# Point mutations in a minibinder against a GIY-YIG nuclease family protein

The target is a GIY-YIG nuclease family protein from Paenibacillus, and the binder is a 68-residue minibinder that meets it with two helices.

Target sequence: MEQERVIGVYEVTNTKNGRVFVGSSSNMNGAWSRARFELGFGVHPNKELQSDWKTYGADAFEFQVADQLKLKDKLRHDYKDVLDLTGEGEAARKMRDLRKDAIKLEEKWLELLREQGKNVYNK

Starting binder sequence: PSEKEIIYAEIKEILKGHMRFMKRAEKFARKYAPSKEDADLFLARLDDFEDSFLDSMMAIMRFVEAAN

Folding the sequences together gives this model.
């Protein structure tokens, strides 16, 4: 059974110090697995998160979907509706716009956390 | 070093090279795209590519598990 695509914002929380990394994803089903893969090999783009991953260990961290975009149409998990990226298809433009909306949602969540006095890994 | 250690180190080097590629491609798009719309479309393609690349690399971990 194909799962619906979830697009939105996630949090990775260091449960030992409460610090939060906020990310966005156009395919949330794999976001945690991809992040753990990068962190496990020492190649995650966020240097402070990478450093704390090494210090506290993988088991200290938890993943949560923080928010998601409301989609009018279902999107395929296997990327077929996205892979028509010849740049001319309506589906490709829709995915570009949804990606931009997800990034804006991430920025909003970061601002909210900072206003609450939360410590974040994001710059 | 063991075969597992050798394969693990090679995977890490592949991942580092991919990171460098992605950073350079993003800078290229931002600098040379004829419009912001063209840059944003290309960046969306790069995001899909990155996800597919990482998913593929996770599937290749069988090489590490099979090694002596």
């Amino acid at each position: 059974m194909e799962q619906e695509r979830v697009i939105g914002v996630y949090e990775v929380t260091n449960t030992k110090n409460g610090r939060v990394f906020v990310g966005s994803s156009s395919n949330m089903n794999g976001a945690w697995s991809r992040a753990r893969f990068e962190l496990g090999f020492g190649v995650h783009p966020n240097k402070e998160l990478q450093s704390d991953w090494k210090t506290y260990g993988a088991d200290a961290f938890e993943f949560q979907v923080a928010d998601q975009l409301k989609l009018k149409d279902k999107l395929r998990h296997d990327y077929k509706d996205v892979l028509d990226l010849t740049g001319e298809g309506e589906a490709a433009r829709k995915m570009r716009d949804l990606r931009k909306d997800a990034i804006k949602l991430e920025e909003k969540w970061l601002e909210l956390l900072r206003e609450q006095g939360k410590n974040v890994y994001n710059k | 070093p063991s075969e597992k250690e050798i394969i693990y180190a090679e995977i890490k080097e592949i991942l580092k090279g991919h990171m460098r590629f992605m950073k350079r491609a993003e800078k290229f798009a931002r600098k040379y795209a004829p419009s912001k719309e063209d840059a944003d479309l290309f960046l969306a393609r790069l995001d899909d590519f990155e996800d597919s690349f990482l998913d593929s690399m996770m599937a290749i971990m069988r090489f590490v598990e099979a090694a002596n």

The site is mostly helical. One part has the target's F37, F41 and V43 beside the charged R34 and E38. Another has its basic R96, R99 and K100, and loops contribute residues such as R5 and V82.

All structures and outcomes here are computed, and none has been checked by experiment. Each round tries one binder mutation on the parent sequence, meaning the best design so far.

## Round 1: R45K

In the R45K variant, the predicted interaction with the target is preserved. R45, on binder helix 2, rests against the target's L85 and T86, while lysine finds no steady partner. That loop contact seems dispensable, but a tie leaves the parent sequence unchanged.

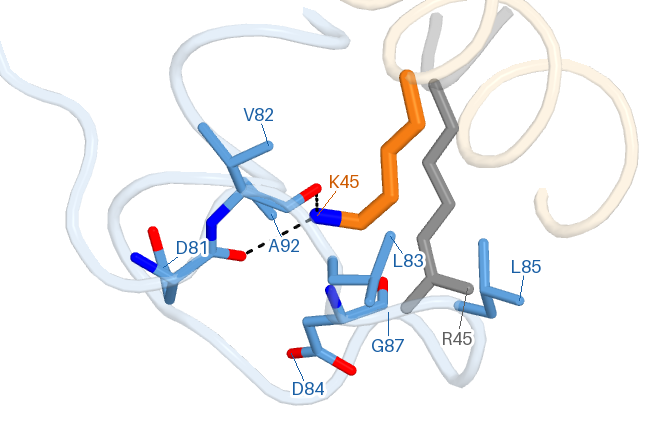
R45K near target V82 and L85, with the old side chain in gray, the new one in orange and target residues in blue. In every panel, a dashed line is a polar contact in that particular model; the description keeps to bonds found in a majority of the models.

## Round 2: Y8F

With Y8F in place, the target is predicted to be engaged about as well as by the parent sequence. Either ring on helix 1 lies against target F41, so the hydroxyl probably adds little. Y8 stays.

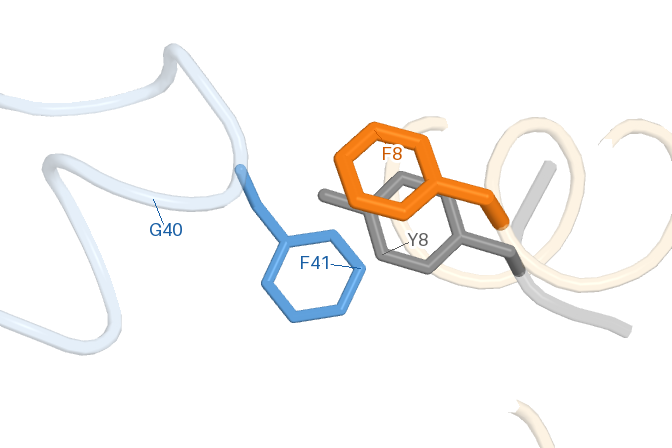
Y8F beside target G40 and F41.

## Round 3: R45T

For the R45T variant, computed binding is essentially no different, and R45 stays. Threonine gives up target L85 and T86 and only grazes R99. The pose shifts, with binder D48 gaining a salt bridge to target R99 and binder D40 losing its bridge to target K100. These changes may offset each other.

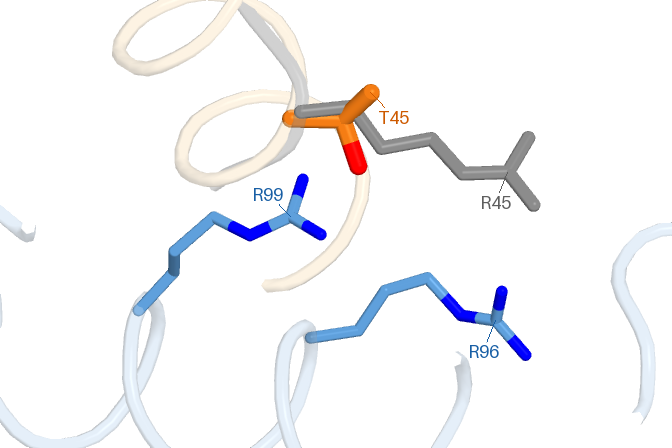
R45T with target R96 and R99, the old binder laid onto the new pose.

## Round 4: L41F

In the L41F variant, the modelled interaction holds steady. Both side chains sit against target R96 from helix 2, suggesting room for a larger nonpolar group. Elsewhere, binder D48 gains a hydrogen bond to target S26, and binder D40 loses its salt bridge to target K100. L41 is retained.

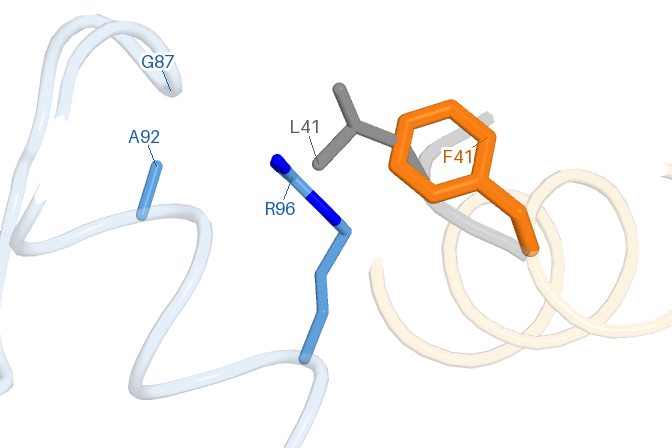
L41F with target G87, A92 and R96.

## Round 5: L15K

With L15K in place, predicted engagement is far worse than for the parent sequence, so L15 stays. This helix 1 leucine nestles among target F37, F41 and V43, and the lysine variant cannot be placed reliably on the target. The likely cause is the cost of burying a charge in a hydrophobic patch.

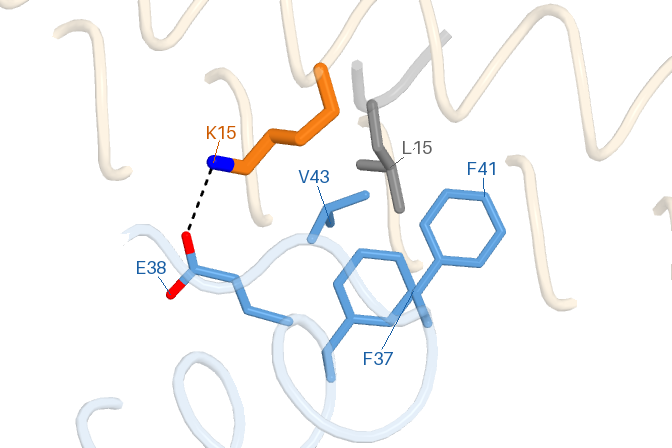
L15K with target F37, E38, F41 and V43.

## Round 6: M61Y

For the M61Y variant, the interface is predicted to bind better, and the mutation is carried forward. Position 61, late in helix 2, touches target F37 and F41 both before and after. Since the partners are the same, the gain may come from a broad, rigid ring fitting the phenylalanines better than flexible methionine does.

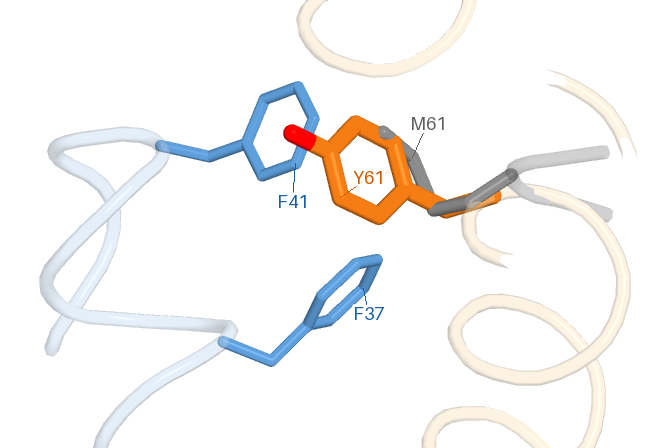
M61Y beside target F37 and F41.

## Round 7: I11F

In the I11F variant, the computed interaction is about level with that of the new parent sequence. I11 on helix 1 contacts target F41, and phenylalanine also reaches F37, while contacts around target R99 and K100 rearrange. The extra reach brings no net benefit, and I11 stays.

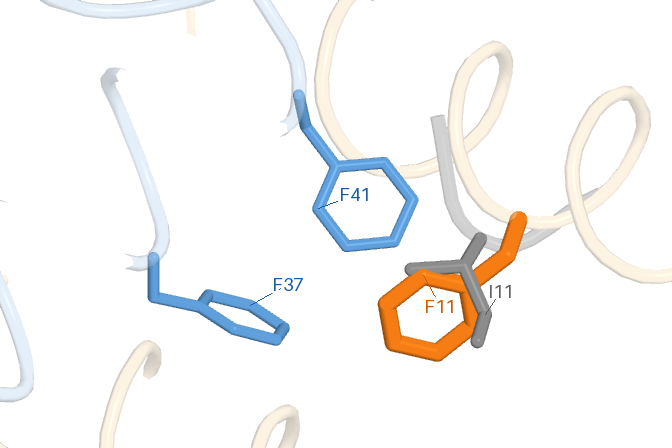
I11F beside target F37 and F41.

## Round 8: I11K

With I11K in place, the target is expected to be engaged far less well, and the mutation is dropped. Lysine still lies against target F41, but it presumably brings a charge where nonpolar surface is needed. Binder D40 also ends up near the like-charged target E107, which may add to the penalty.

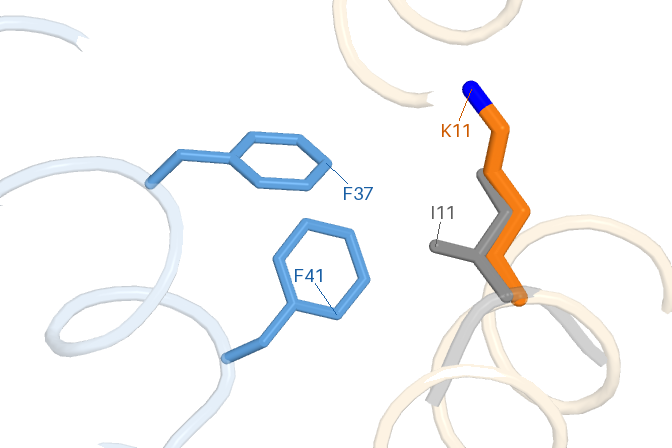
I11K with target F37 and F41.

## Round 9: D48E

For the D48E variant, predicted binding improves, and E48 joins the parent sequence. In the current parent, D48 on helix 2 forms a salt bridge with target R5 and touches V82. Glutamate does the same. Its extra methylene may allow a more relaxed bridge, though the contacts alone do not explain the gain.

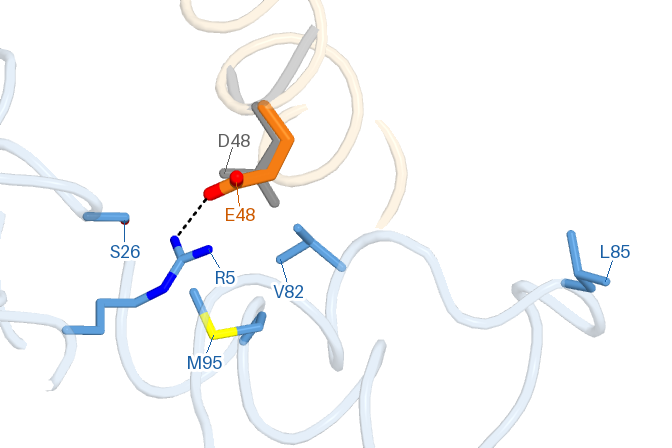
D48E with target R5, S26 and V82.

## Round 10: L41Q

In the L41Q variant, the modelled interaction is weakened, so L41 stays. Leucine now contacts target A92 and R96, and glutamine keeps only R96. Given that phenylalanine is tolerated, this position seems to prefer a nonpolar group, perhaps to cover the arginine's hydrocarbon stem.

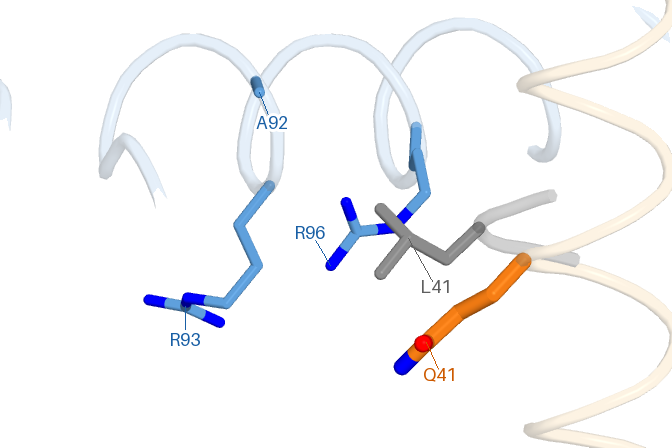
L41Q with target A92, R93 and R96.

## Round 11: K16I

With K16I in place, computed engagement roughly matches the parent sequence, which is kept. Both residues merely brush target V43 from helix 1, probably too lightly for added hydrophobicity to matter.

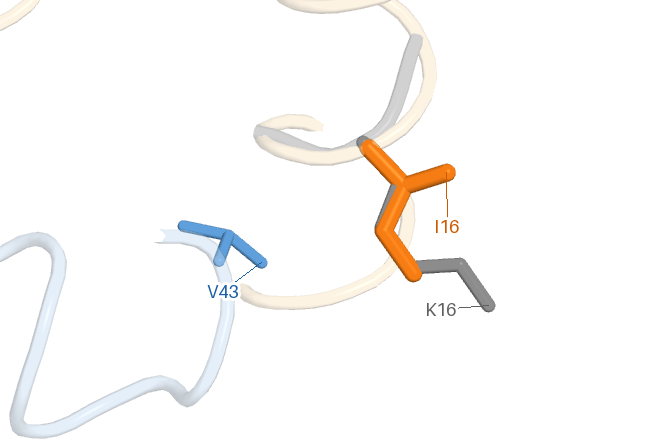
K16I near target V43.

## Round 12: L54F

For the L54F variant, the interface is predicted to bind worse. L54 on helix 2 sits against target R34 and E38. Phenylalanine adds target F37, and binder E50 gains a salt bridge to R34, but packing is lost between binder D51 and target R34 and between binder L41 and target R96. The ring may be too bulky here, and L54 stays.

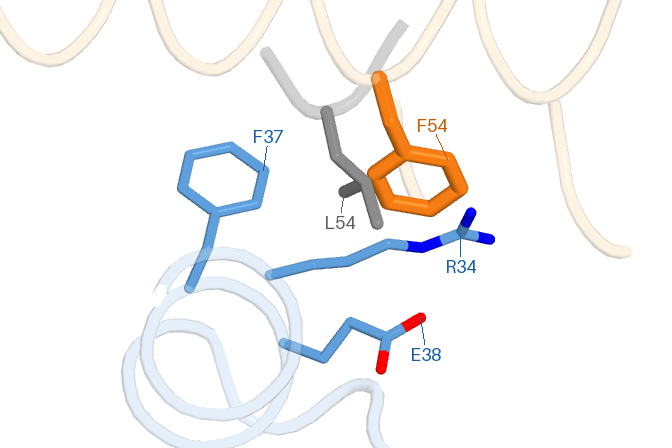
L54F with target R34, F37 and E38.

## Round 13: L54R

In the L54R variant, the predicted interaction is greatly weakened, and the mutation is dropped. Arginine keeps leucine's neighbours and forms a salt bridge with target E38, but it also puts positive charge next to target R34. Repulsion and the cost of burying charge plausibly outweigh the bridge.

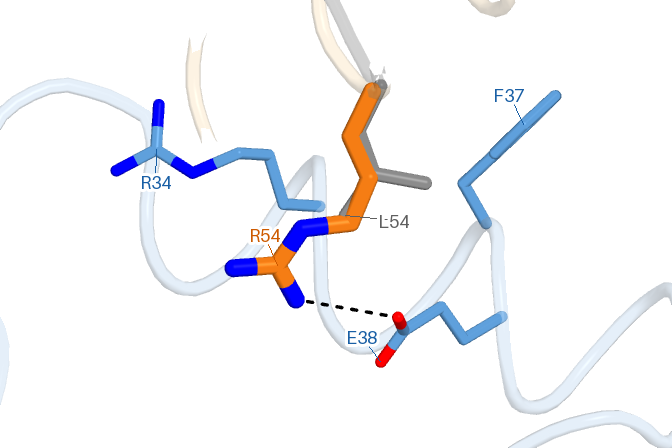
L54R with target R34, F37 and E38.

## Round 14: K12G

With K12G in place, the target is modelled as engaged about as well as before. K12 on helix 1 leans on target F41, whereas glycine hardly reaches it, and binder Y8 loses its F41 contact too. Both contacts therefore look peripheral. K12 stays.

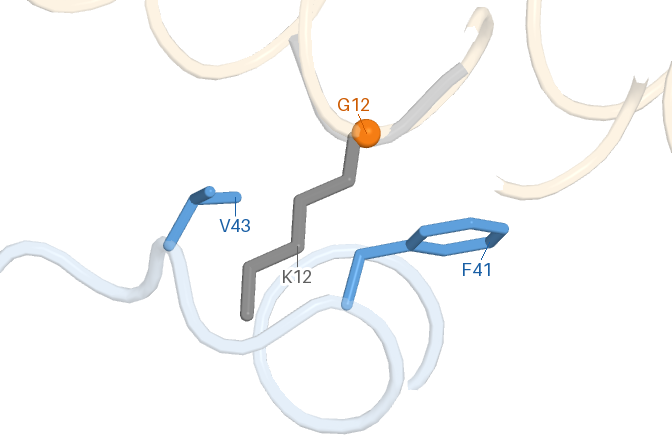
K12G near target F41 and V43.

## Round 15: L54K

For the L54K variant, computed binding is worse, and leucine is retained. Lysine contacts target R34 and E38 and makes a salt bridge with the latter. As with arginine, the bridge apparently fails to repay the loss of a compact nonpolar side chain.

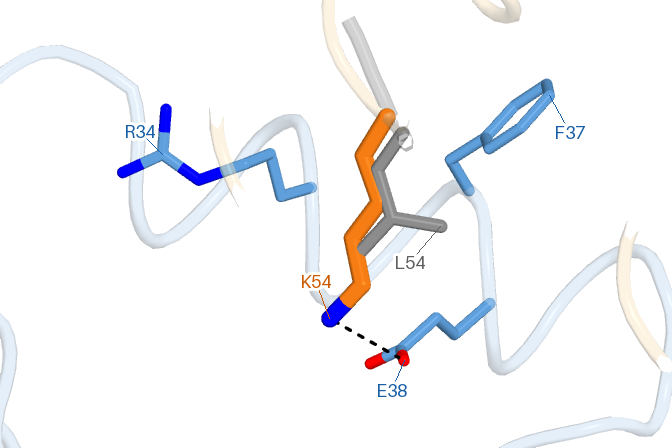
L54K with target R34, F37 and E38.

## Round 16: E50H

In the E50H variant, the predicted interaction is strengthened, and H50 enters the parent sequence. E50 on helix 2 holds a negative charge close to target E38, while histidine hydrogen-bonds to it. Binder M19 also gains contact with E38. Trading repulsion for a compatible polar partner is the likely benefit.

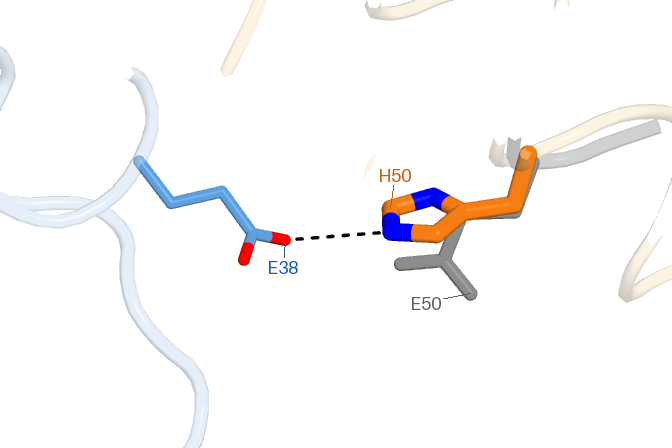
E50H beside target E38.

## Round 17: I11W

With I11W in place, predicted engagement is worse than for the parent sequence, so I11 stays. Like phenylalanine, tryptophan adds target F37 to the existing F41 contact. The contacts do not distinguish the two rings, but the larger indole may exceed the available space.

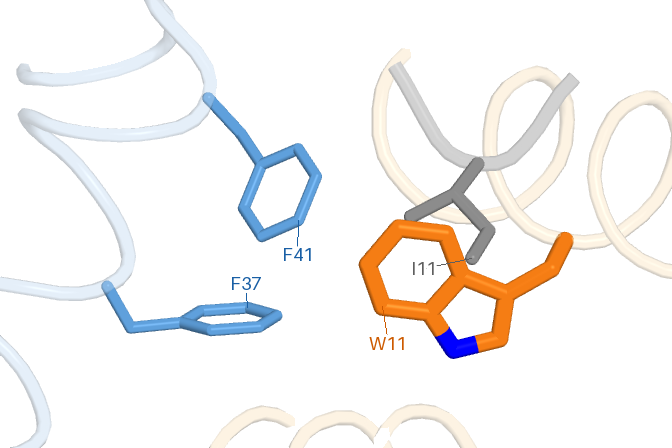
I11W beside target F37 and F41.

## The resulting design: D48E, E50H and M61Y

The best design combines D48E, E50H and M61Y. Its interface is confidently modelled, and it is predicted to bind far better than the starting binder.

Final binder sequence: PSEKEIIYAEIKEILKGHMRFMKRAEKFARKYAPSKEDADLFLARLDEFHDSFLDSMMAIYRFVEAAN

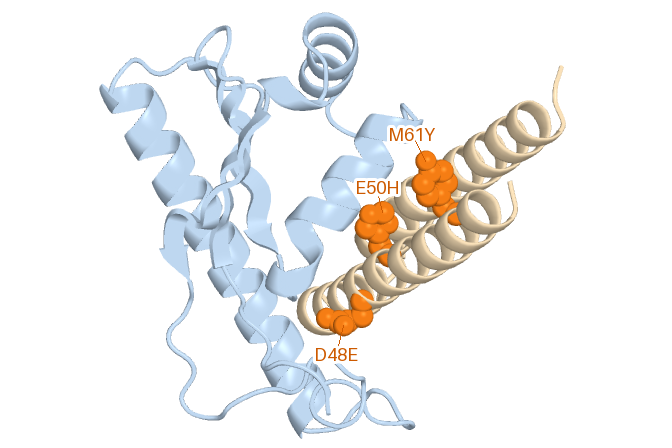
The whole final complex, with the target in pale blue, the binder in pale orange and the side chains that differ from the start as orange spheres.

## What this target wants from a binder

The predictions favor nonpolar cover over the target's F37, F41 and V43: leucine at binder position 15, isoleucine or phenylalanine at 11, and tyrosine over methionine at 61. They also favor leucine at 54 and leucine or phenylalanine at 41, even though both positions touch charged target residues.

Among polar contacts, they favor glutamate at 48 facing target R5 and histidine at 50 facing target E38. The final model also has salt bridges from binder D51 and D55 to target R34, from D47 to target R99 and from D40 to target K100, although no round mutates those aspartates. Binder positions 8, 12, 16 and 45 tolerate the substitutions tried without a predicted gain.

The predictions disfavor lysine at 11 or 15, positive charge at 54, glutamine at 41 and an acid at 50. They also disfavor excess bulk, as with tryptophan at 11 or phenylalanine at 54, even when the larger ring reaches more of the target.